The surface that this nanobody covered on its target, an anti-sigma factor antagonist from Pseudomonadota, was largely helical: a patch of leucines with serines at one edge and charged side chains at the other. All structures and effects on binding described here were computed from modelled interfaces, and none was measured.

Target sequence: MSVSIHTQTQGQIAKIKLKGRFNFSAHREFRDAYTSALTDAQVKSFEIDMQDVDYIDSSALGMLLLLKERADAERKEIQIVRCSPVVLDVFKVANFKNLFKIS

Starting nanobody: QVQLQESGGGLVQAGGSLRLSCAASGSISSAIWTGWYRQAPGKLRELVAAIDIGGTPFYADSVKGRFTISRDNAKNTVYLQMNSLKAEDTAVYYCNAFYNYSGRVRGYWGQGTQVTVSS

Folding the sequences together gives this model.
Amino acid sequence: MSVSIHTQTQGQIAKIKLKGRFNFSAHREFRDAYTSALTDAQVKSFEIDMQDVDYIDSSALGMLLLLKERADAERKEIQIVRCSPVVLDVFKVANFKNLFKIS
Amino acid sequence: QVQLQESGGGLVQAGGSLRLSCAASGSISSAIWTGWYRQAPGKLRELVAAIDIGGTPFYADSVKGRFTISRDNAKNTVYLQMNSLKAEDTAVYYCNAFYNYSGRVRGYWGQGTQVTVSS
């Protein structure tokens, strides 16, 4: 069971909604979802919606770090929203709250 | 700049063990993430194991129970102990580390070391 990814740009925000299991099998799809927005001058930030993510592992954490590095190089902010308590606990253990705006 | 150098790869029989090392030119204890990735011919590079700044390890499902990541801060080195090796573990293994510089993340990669598991 893989993740499904829906993208939409709304104003200056690239919105990426993830559903299902966010693990390494999603690597290509996640990269493809954000790549054009990284270089789009109208896009100033990313919003990653995790409301429907029911599984996240270490490979997903690595994928988020890669996005953070690339977004920083393009001076774009990242916000992660609507995380379940389980996902929030993973982010807390990994010390990711200082890297991403999480709400 | 941080430079990462992998070592410890080689040829090993199935069921055998290898220990990979990744020596960093900078402080590994301040890395927010240090990981081992692998890439087999014709496949995408995949995460194998990682250790965060607090020392918490994470593993891909395919290696859980067989591989152990560890860190020696005094030697600025991260290790991957690989036990019960299988043919499907054959790949180039890369070390990677991410650092946080005042909210900006920067990643570094080593050049890779070959692991070949024979039957």

Numbering runs sequentially along each chain, without an antibody scheme. At the start, the binder's Ile32 and Trp33 in CDR1 lay against target Leu65, with Trp33 also covering Ser58 and Gly62. The binder's Leu47 and Phe58 met target Ser59 and Ser58, respectively, while CDR3 stretched across Leu65, Leu66, Lys68, Glu69, Asp72 and Leu99. Each trial mutated the running best, initially this design.

The first trial was R104P, at a CDR3 arginine that only grazed target Asp72. Compared with the running best, the variant showed a predicted loss of affinity, and no reliable pose emerged. The binder's residues on either side made backbone hydrogen bonds to the target, so proline may have bent a stretch whose shape mattered.

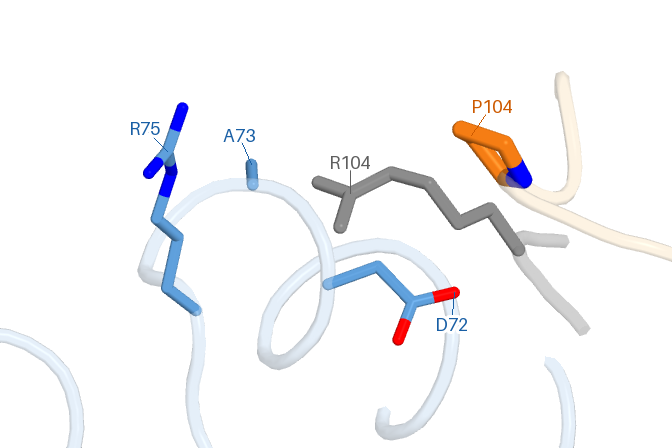
R104P near target Asp72, Ala73 and Arg75, with the old side chain in gray, the new one in orange and target residues in blue. Throughout, dashed lines are the polar contacts of just the one model drawn; the discussion ignores those that don't recur across predictions.

F98S replaced a CDR3 ring that rested on target Leu65, Leu66 and Glu69. In simulations, this variant was predicted to bind less favorably than the running best and found no settled position. A small, polar serine probably left the leucines poorly covered.

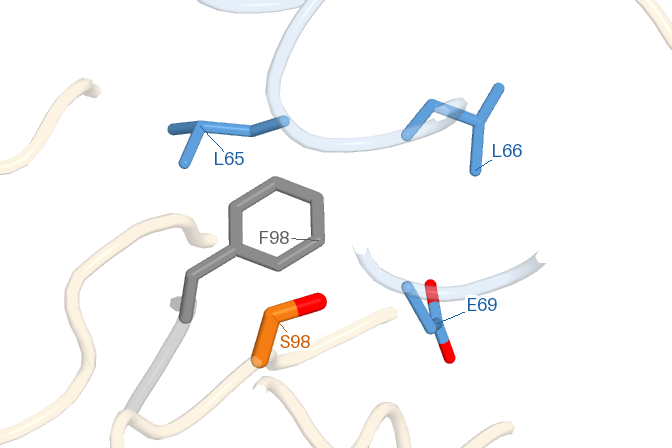
F98S with target Leu65, Leu66 and Glu69.

G54R+Y59D+F98Y+R106Y added a hydroxyl to that ring, replaced a CDR3 arginine that brushed target Glu69, and altered CDR2 positions with no steady contact. The binder was predicted to rank below the running best. Its placement was uncertain, and no single mutation could be blamed.

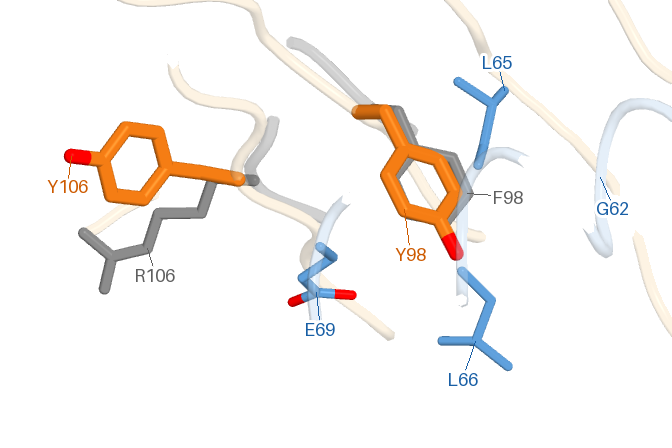
F98Y and R106Y with target Gly62, Leu65, Leu66 and Glu69.

G103L put a side chain on the CDR3 glycine whose backbone hydrogen-bonded to target Lys68. The prediction amounted to a downgrade in binding, with no dependable pose. Perhaps a branched, purely hydrophobic group suited this polar edge poorly, though there were no contacts to confirm it.

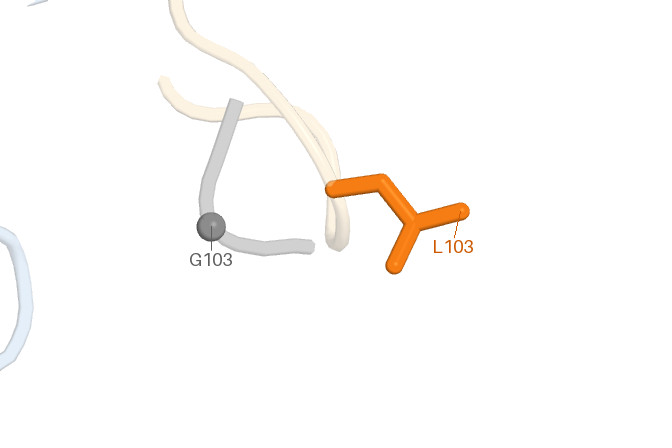
G103L overlaid on the earlier design's pose, with no target residue close enough to draw.

V105N changed a CDR3 valine that sat against target Lys68, Glu69 and Leu99 and made a backbone hydrogen bond to Asp72. With this mutation, the binder was expected to bind worse, and its pose became doubtful. Asparagine is close to valine in size but polar, so it likely made a poor partner for the leucine and the aliphatic stems of the charged residues.

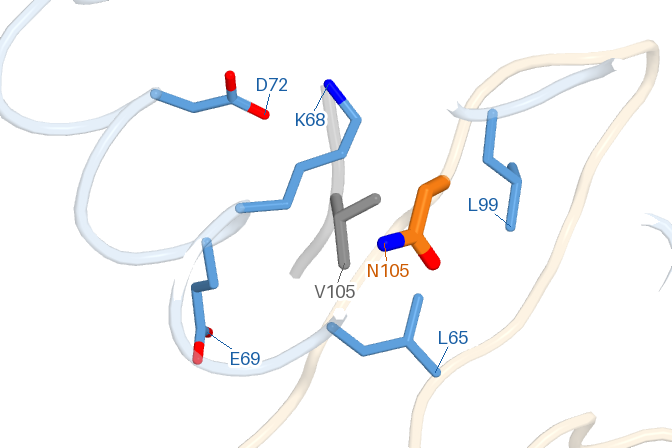
V105N among target Leu65, Lys68, Glu69, Asp72 and Leu99.

D52Q+F98M+N100G+G103A involved the binder's Asp52, a CDR2 residue with no steady contact, and its CDR3 residues Phe98, Asn100 and Gly103, which met the target's Leu65 patch, Leu99 and Lys68, respectively. The model indicated impaired binding and gave no trustworthy arrangement. Losing both the ring and the asparagine side chain may have thinned the cover over the leucines.

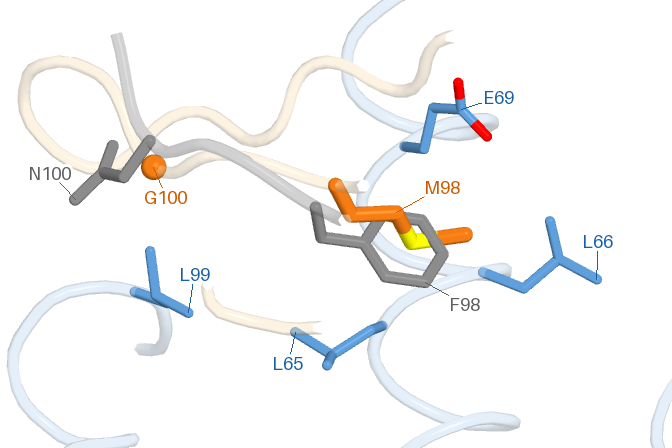
F98M and N100G with target Leu65, Leu66, Glu69 and Leu99.

D52T+Y59M+G103I+G107K paired mutations at non-contacting CDR2 positions with replacements of the CDR3 glycines whose backbones bonded to target Lys68 and Glu69. Relative to the running best, computed affinity fell, and the complex was poorly defined. Isoleucine at 103 echoed the earlier leucine, but its effect was not isolated.

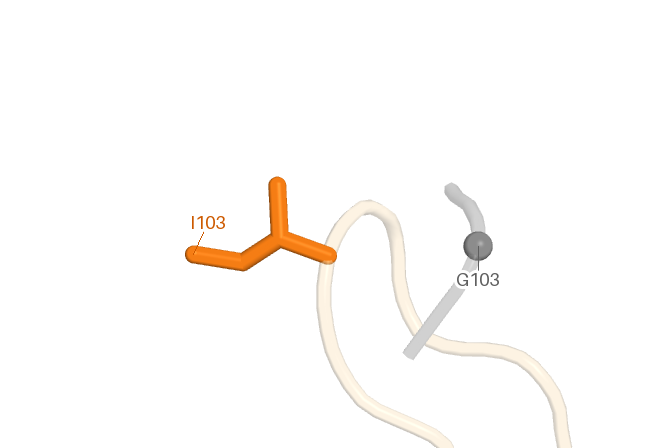
G103I overlaid on the earlier design's pose, with no target residue near enough to show.

T56M+F98Y+G103H+G107S changed the same glycines, the binder's ring over target Leu65, Leu66 and Glu69, and a CDR2 threonine with no steady contact. In the simulated complex, this variant was predicted to bind far more favorably, and it became the running best.

The binder's Tyr98 kept the ring's contacts. His103 retained the backbone bond to target Lys68 while also leaning on target Asn98 and hydrogen-bonding to its backbone. Ser107 kept the backbone bond to Glu69 and added a side-chain one, and the backbone of Met56 bonded to target Ser58. Elsewhere, the binder's Trp33 traded packing on Ser58 for a hydrogen bond to its backbone, while Asp52 reached target Leu61 and Ile53 reached Ala94. Side chains able to hydrogen-bond plausibly suited the polar rim, but the credit belonged to the set; F98Y had already appeared in a losing combination.

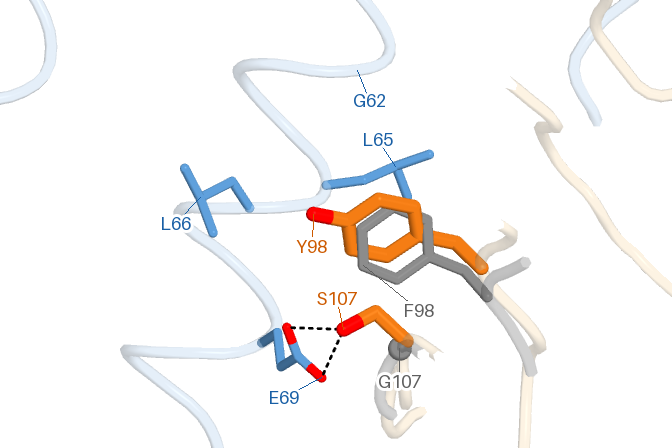
F98Y and G107S with target Gly62, Leu65, Leu66 and Glu69.

F58L+Y98R+H103F+R104K altered the binder's Phe58 on target Ser58 and Ser59, Tyr98 on the leucine patch, His103 at Lys68 and Asn98, and Arg104, which now lay against Asp72 and bonded to its backbone. The variant was predicted to rank far below the running best and had no credible pose. Putting a charge over the leucines and removing histidine's hydrogen-bonding ring were both plausible causes.

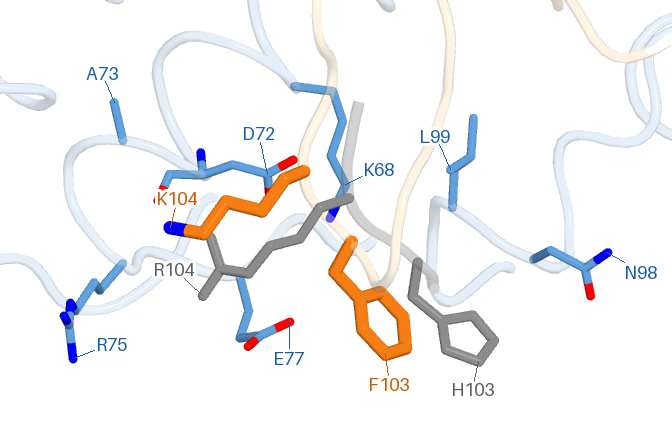
H103F and R104K overlaid on the earlier design's pose, near target Lys68, Asp72, Asn98 and Leu99.

I51R replaced a CDR2 isoleucine that had no steady contact with the target. This counted as a predicted upgrade to binding and was carried forward. The arginine only skimmed target Ser58, but the binder's Met56 gained packing on Asp57 and Ser58, while its Tyr98 lost touch with Glu69. The benefit may have been indirect, through a shift in CDR2; the arginine's own contact hardly explained it.

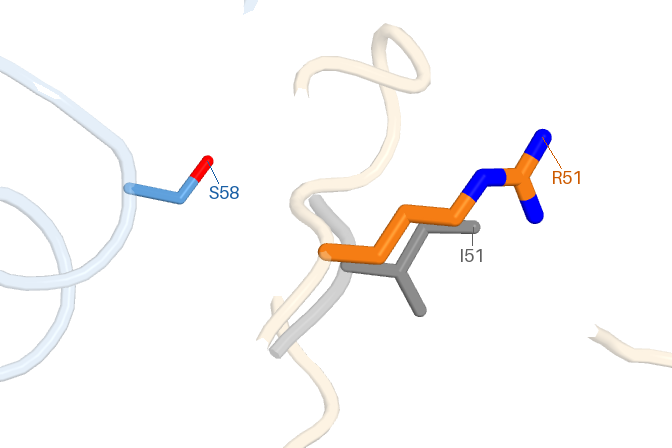
I51R beside target Ser58.

I32L swapped a CDR1 residue resting on target Leu65 for its isomer. The binder was expected to bind better with this change, and it became the running best. Leu32 kept Leu65 and also reached target Leu99. Moving the branch one carbon outward probably let the same hydrophobic bulk bridge both leucines.

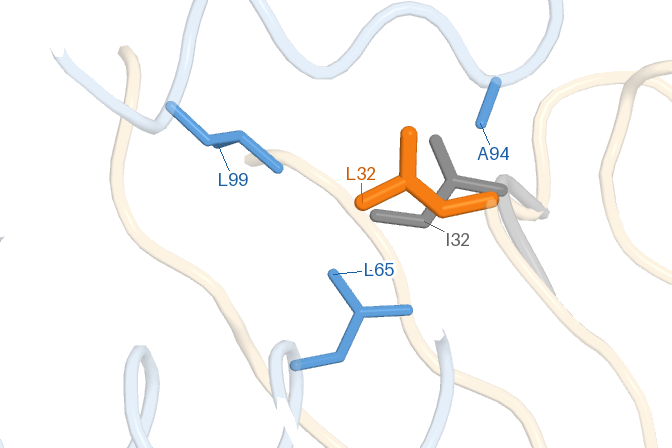
I32L with target Leu65, Ala94 and Leu99.

L32E+R104K+V105L+S107N changed that bridging leucine along with the binder's Arg104 at target Asp72, Val105 among Leu65, Lys68, Glu69 and Leu99, and Ser107 at Glu69. The model pointed to severely impaired binding, without a convincing pose. A carboxylate between leucines was an obvious suspect, although the CDR3 mutations could also have contributed.

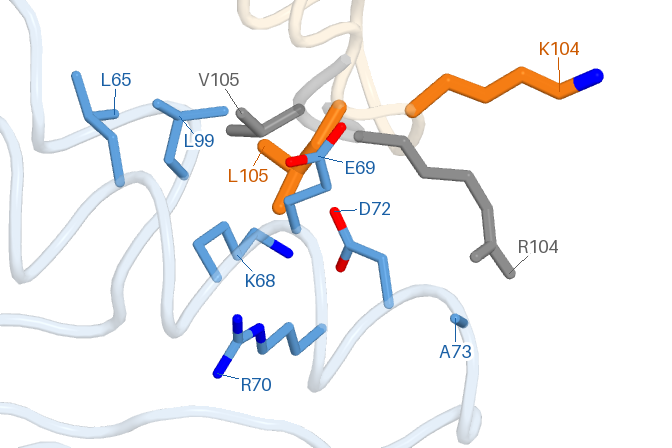
V105L and R104K overlaid on the earlier design's pose, near target Lys68, Glu69, Asp72 and Leu99.

D52K reversed the charge of the CDR2 aspartate lying against target Leu61. Compared with the running best, it showed a large predicted loss of affinity, and the binder could not be placed reliably. Lysine may have been too long for the space, or unwelcome next to the binder's Arg51; the mutation could not separate size from charge.

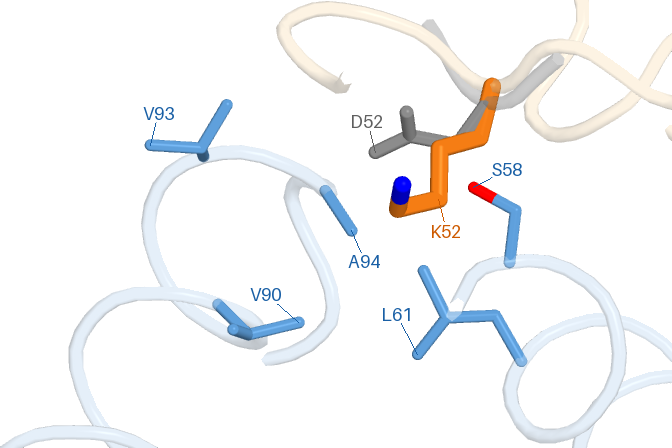
D52K overlaid on the earlier design's pose, near target Ser58, Leu61, Val93 and Ala94.

M56Y+P57G+F58V+H103N rewrote the CDR2 segment in which Met56 covered target Asp57, Ser58 and Leu61, Pro57 grazed Ser58, and Phe58 lay on Ser58 and Ser59. It also replaced the histidine at target Lys68 and Asn98. In simulations, the variant was predicted to bind far less favorably and adopted no clear pose. The segment had lost both its proline and its phenylalanine, which might have loosened its fit, though the other mutations remained suspects.

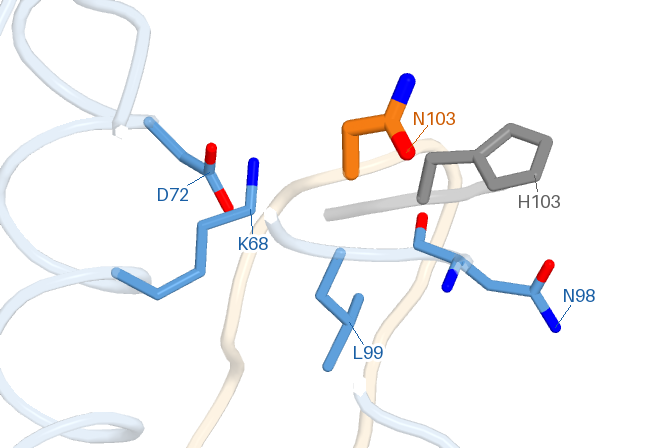
H103N overlaid on the earlier design's pose, near target Lys68, Asp72, Asn98 and Leu99.

D52Y+I53L+R106D+S107H changed the binder's CDR2 contacts with target Leu61 and Ala94, and the CDR3 residues that brushed or bonded to Glu69. This binder was predicted to rank well below the running best, with its position unresolved. An aspartate near Glu69 could have been repelled, and the bulky rings at 52 and 107 could have crowded the interface.

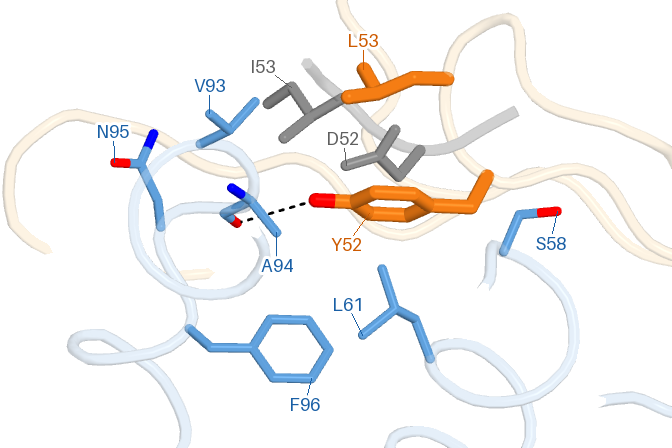
D52Y and I53L with target Ser58, Leu61, Val93 and Ala94.

R104S shortened the CDR3 arginine that lay along target Asp72 and hydrogen-bonded to its backbone. The computed result was a major downgrade in binding, and no firm pose remained. Serine lacks arginine's reach and positive charge, either of which may have mattered beside the aspartate. The lysine variants had also lost, but only alongside other mutations.

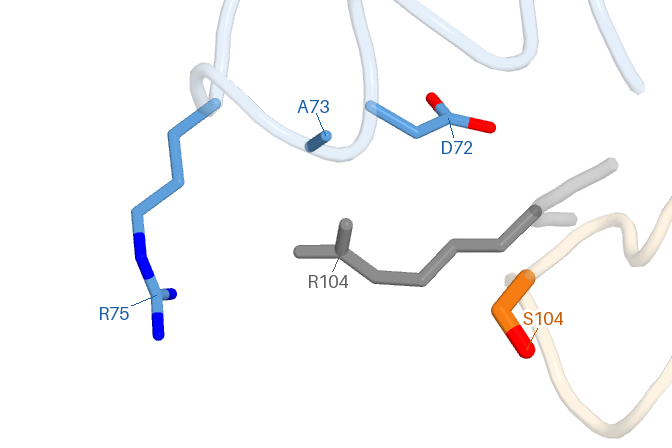
R104S overlaid on the earlier design's pose, near target Asp72, Ala73 and Arg75.

W33L+M56I+P57I+Y98F replaced the binder's tryptophan, which spanned target Leu61, Gly62 and Leu65 and bonded to the Ser58 backbone. It also changed Met56 and Pro57 by target Ser58, and Tyr98 over Leu65 and Leu66. The variant was expected to bind worse, though it retained a defined pose.

Leu33 touched only Leu65. Ile56 kept the backbone bond to Ser58 but lost methionine's packing, and the binder's Phe58 also came off Ser58. Ile57 and Phe98 made the same contacts as their predecessors. The loss therefore seemed to lie in thinner coverage of the target from Asp57 to Gly62.

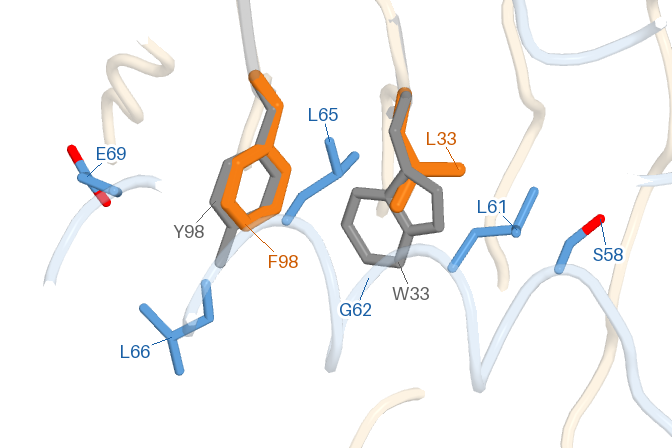
W33L and Y98F with target Ser58, Leu61, Gly62, Leu65 and Leu66.

P57S replaced the CDR2 proline that made only glancing contact with target Ser58. The model reported strongly impaired binding and no secure pose. So slight a contact could not explain this. Proline may have held the neighbouring Met56 and Phe58 in place, although the isoleucine variant had shown that a pose could survive without it.

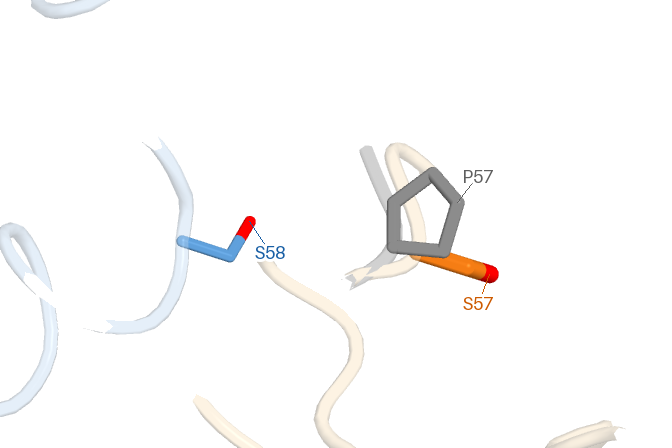
P57S overlaid on the earlier design's pose, beside target Ser58.

The best design overall carried I32L+I51R+T56M+F98Y+G103H+G107S. It was predicted to bind far better than the start, with a confidently modelled interface. Its unchanged framework also took part, with Tyr37 and Leu47 on target Phe24 and Leu44 on target Arg28.

Final nanobody: QVQLQESGGGLVQAGGSLRLSCAASGSISSALWTGWYRQAPGKLRELVAARDIGGMPFYADSVKGRFTISRDNAKNTVYLQMNSLKAEDTAVYYCNAYYNYSHRVRSYWGQGTQVTVSS

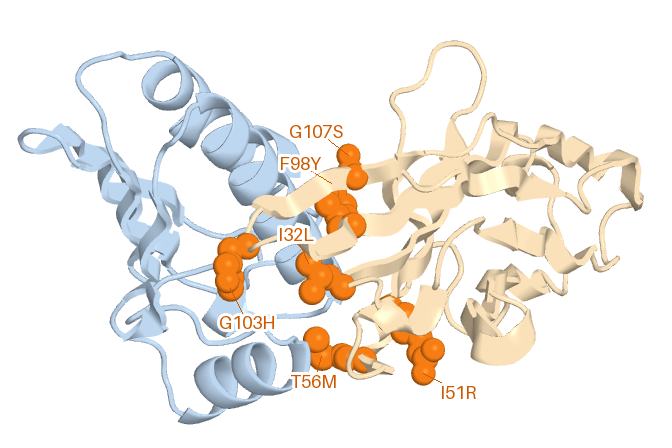
The final complex, with the target in pale blue, the binder in pale orange and side chains that differ from the start as orange spheres.

For this target, the predictions favored hydrophobic cover over Leu61, Leu65, Leu66 and Leu99. On the binder, that meant leucine at 32, a broad tryptophan at 33, an aromatic ring at 98 and valine at 105. Along the polar rim, they favored hydrogen-bonding side chains: histidine at 103 for target Asn98, arginine at 104 for Asp72 and serine at 107 for Glu69, backed by CDR3 backbone bonds. Near target Ser58 and Leu61, they favored a CDR2 with Arg51, Asp52, Met56, Pro57 and Phe58. The support for Trp33, Met56, Phe58, Tyr98, His103 and Ser107 came from contacts and combined mutations, so those exact identities were less certain. The changes to avoid, by the same predictions, were polar replacements at 98 or 105 that gave up hydrophobic packing, leucine at 103, lysine at 52, proline or serine at 104, and serine at 57.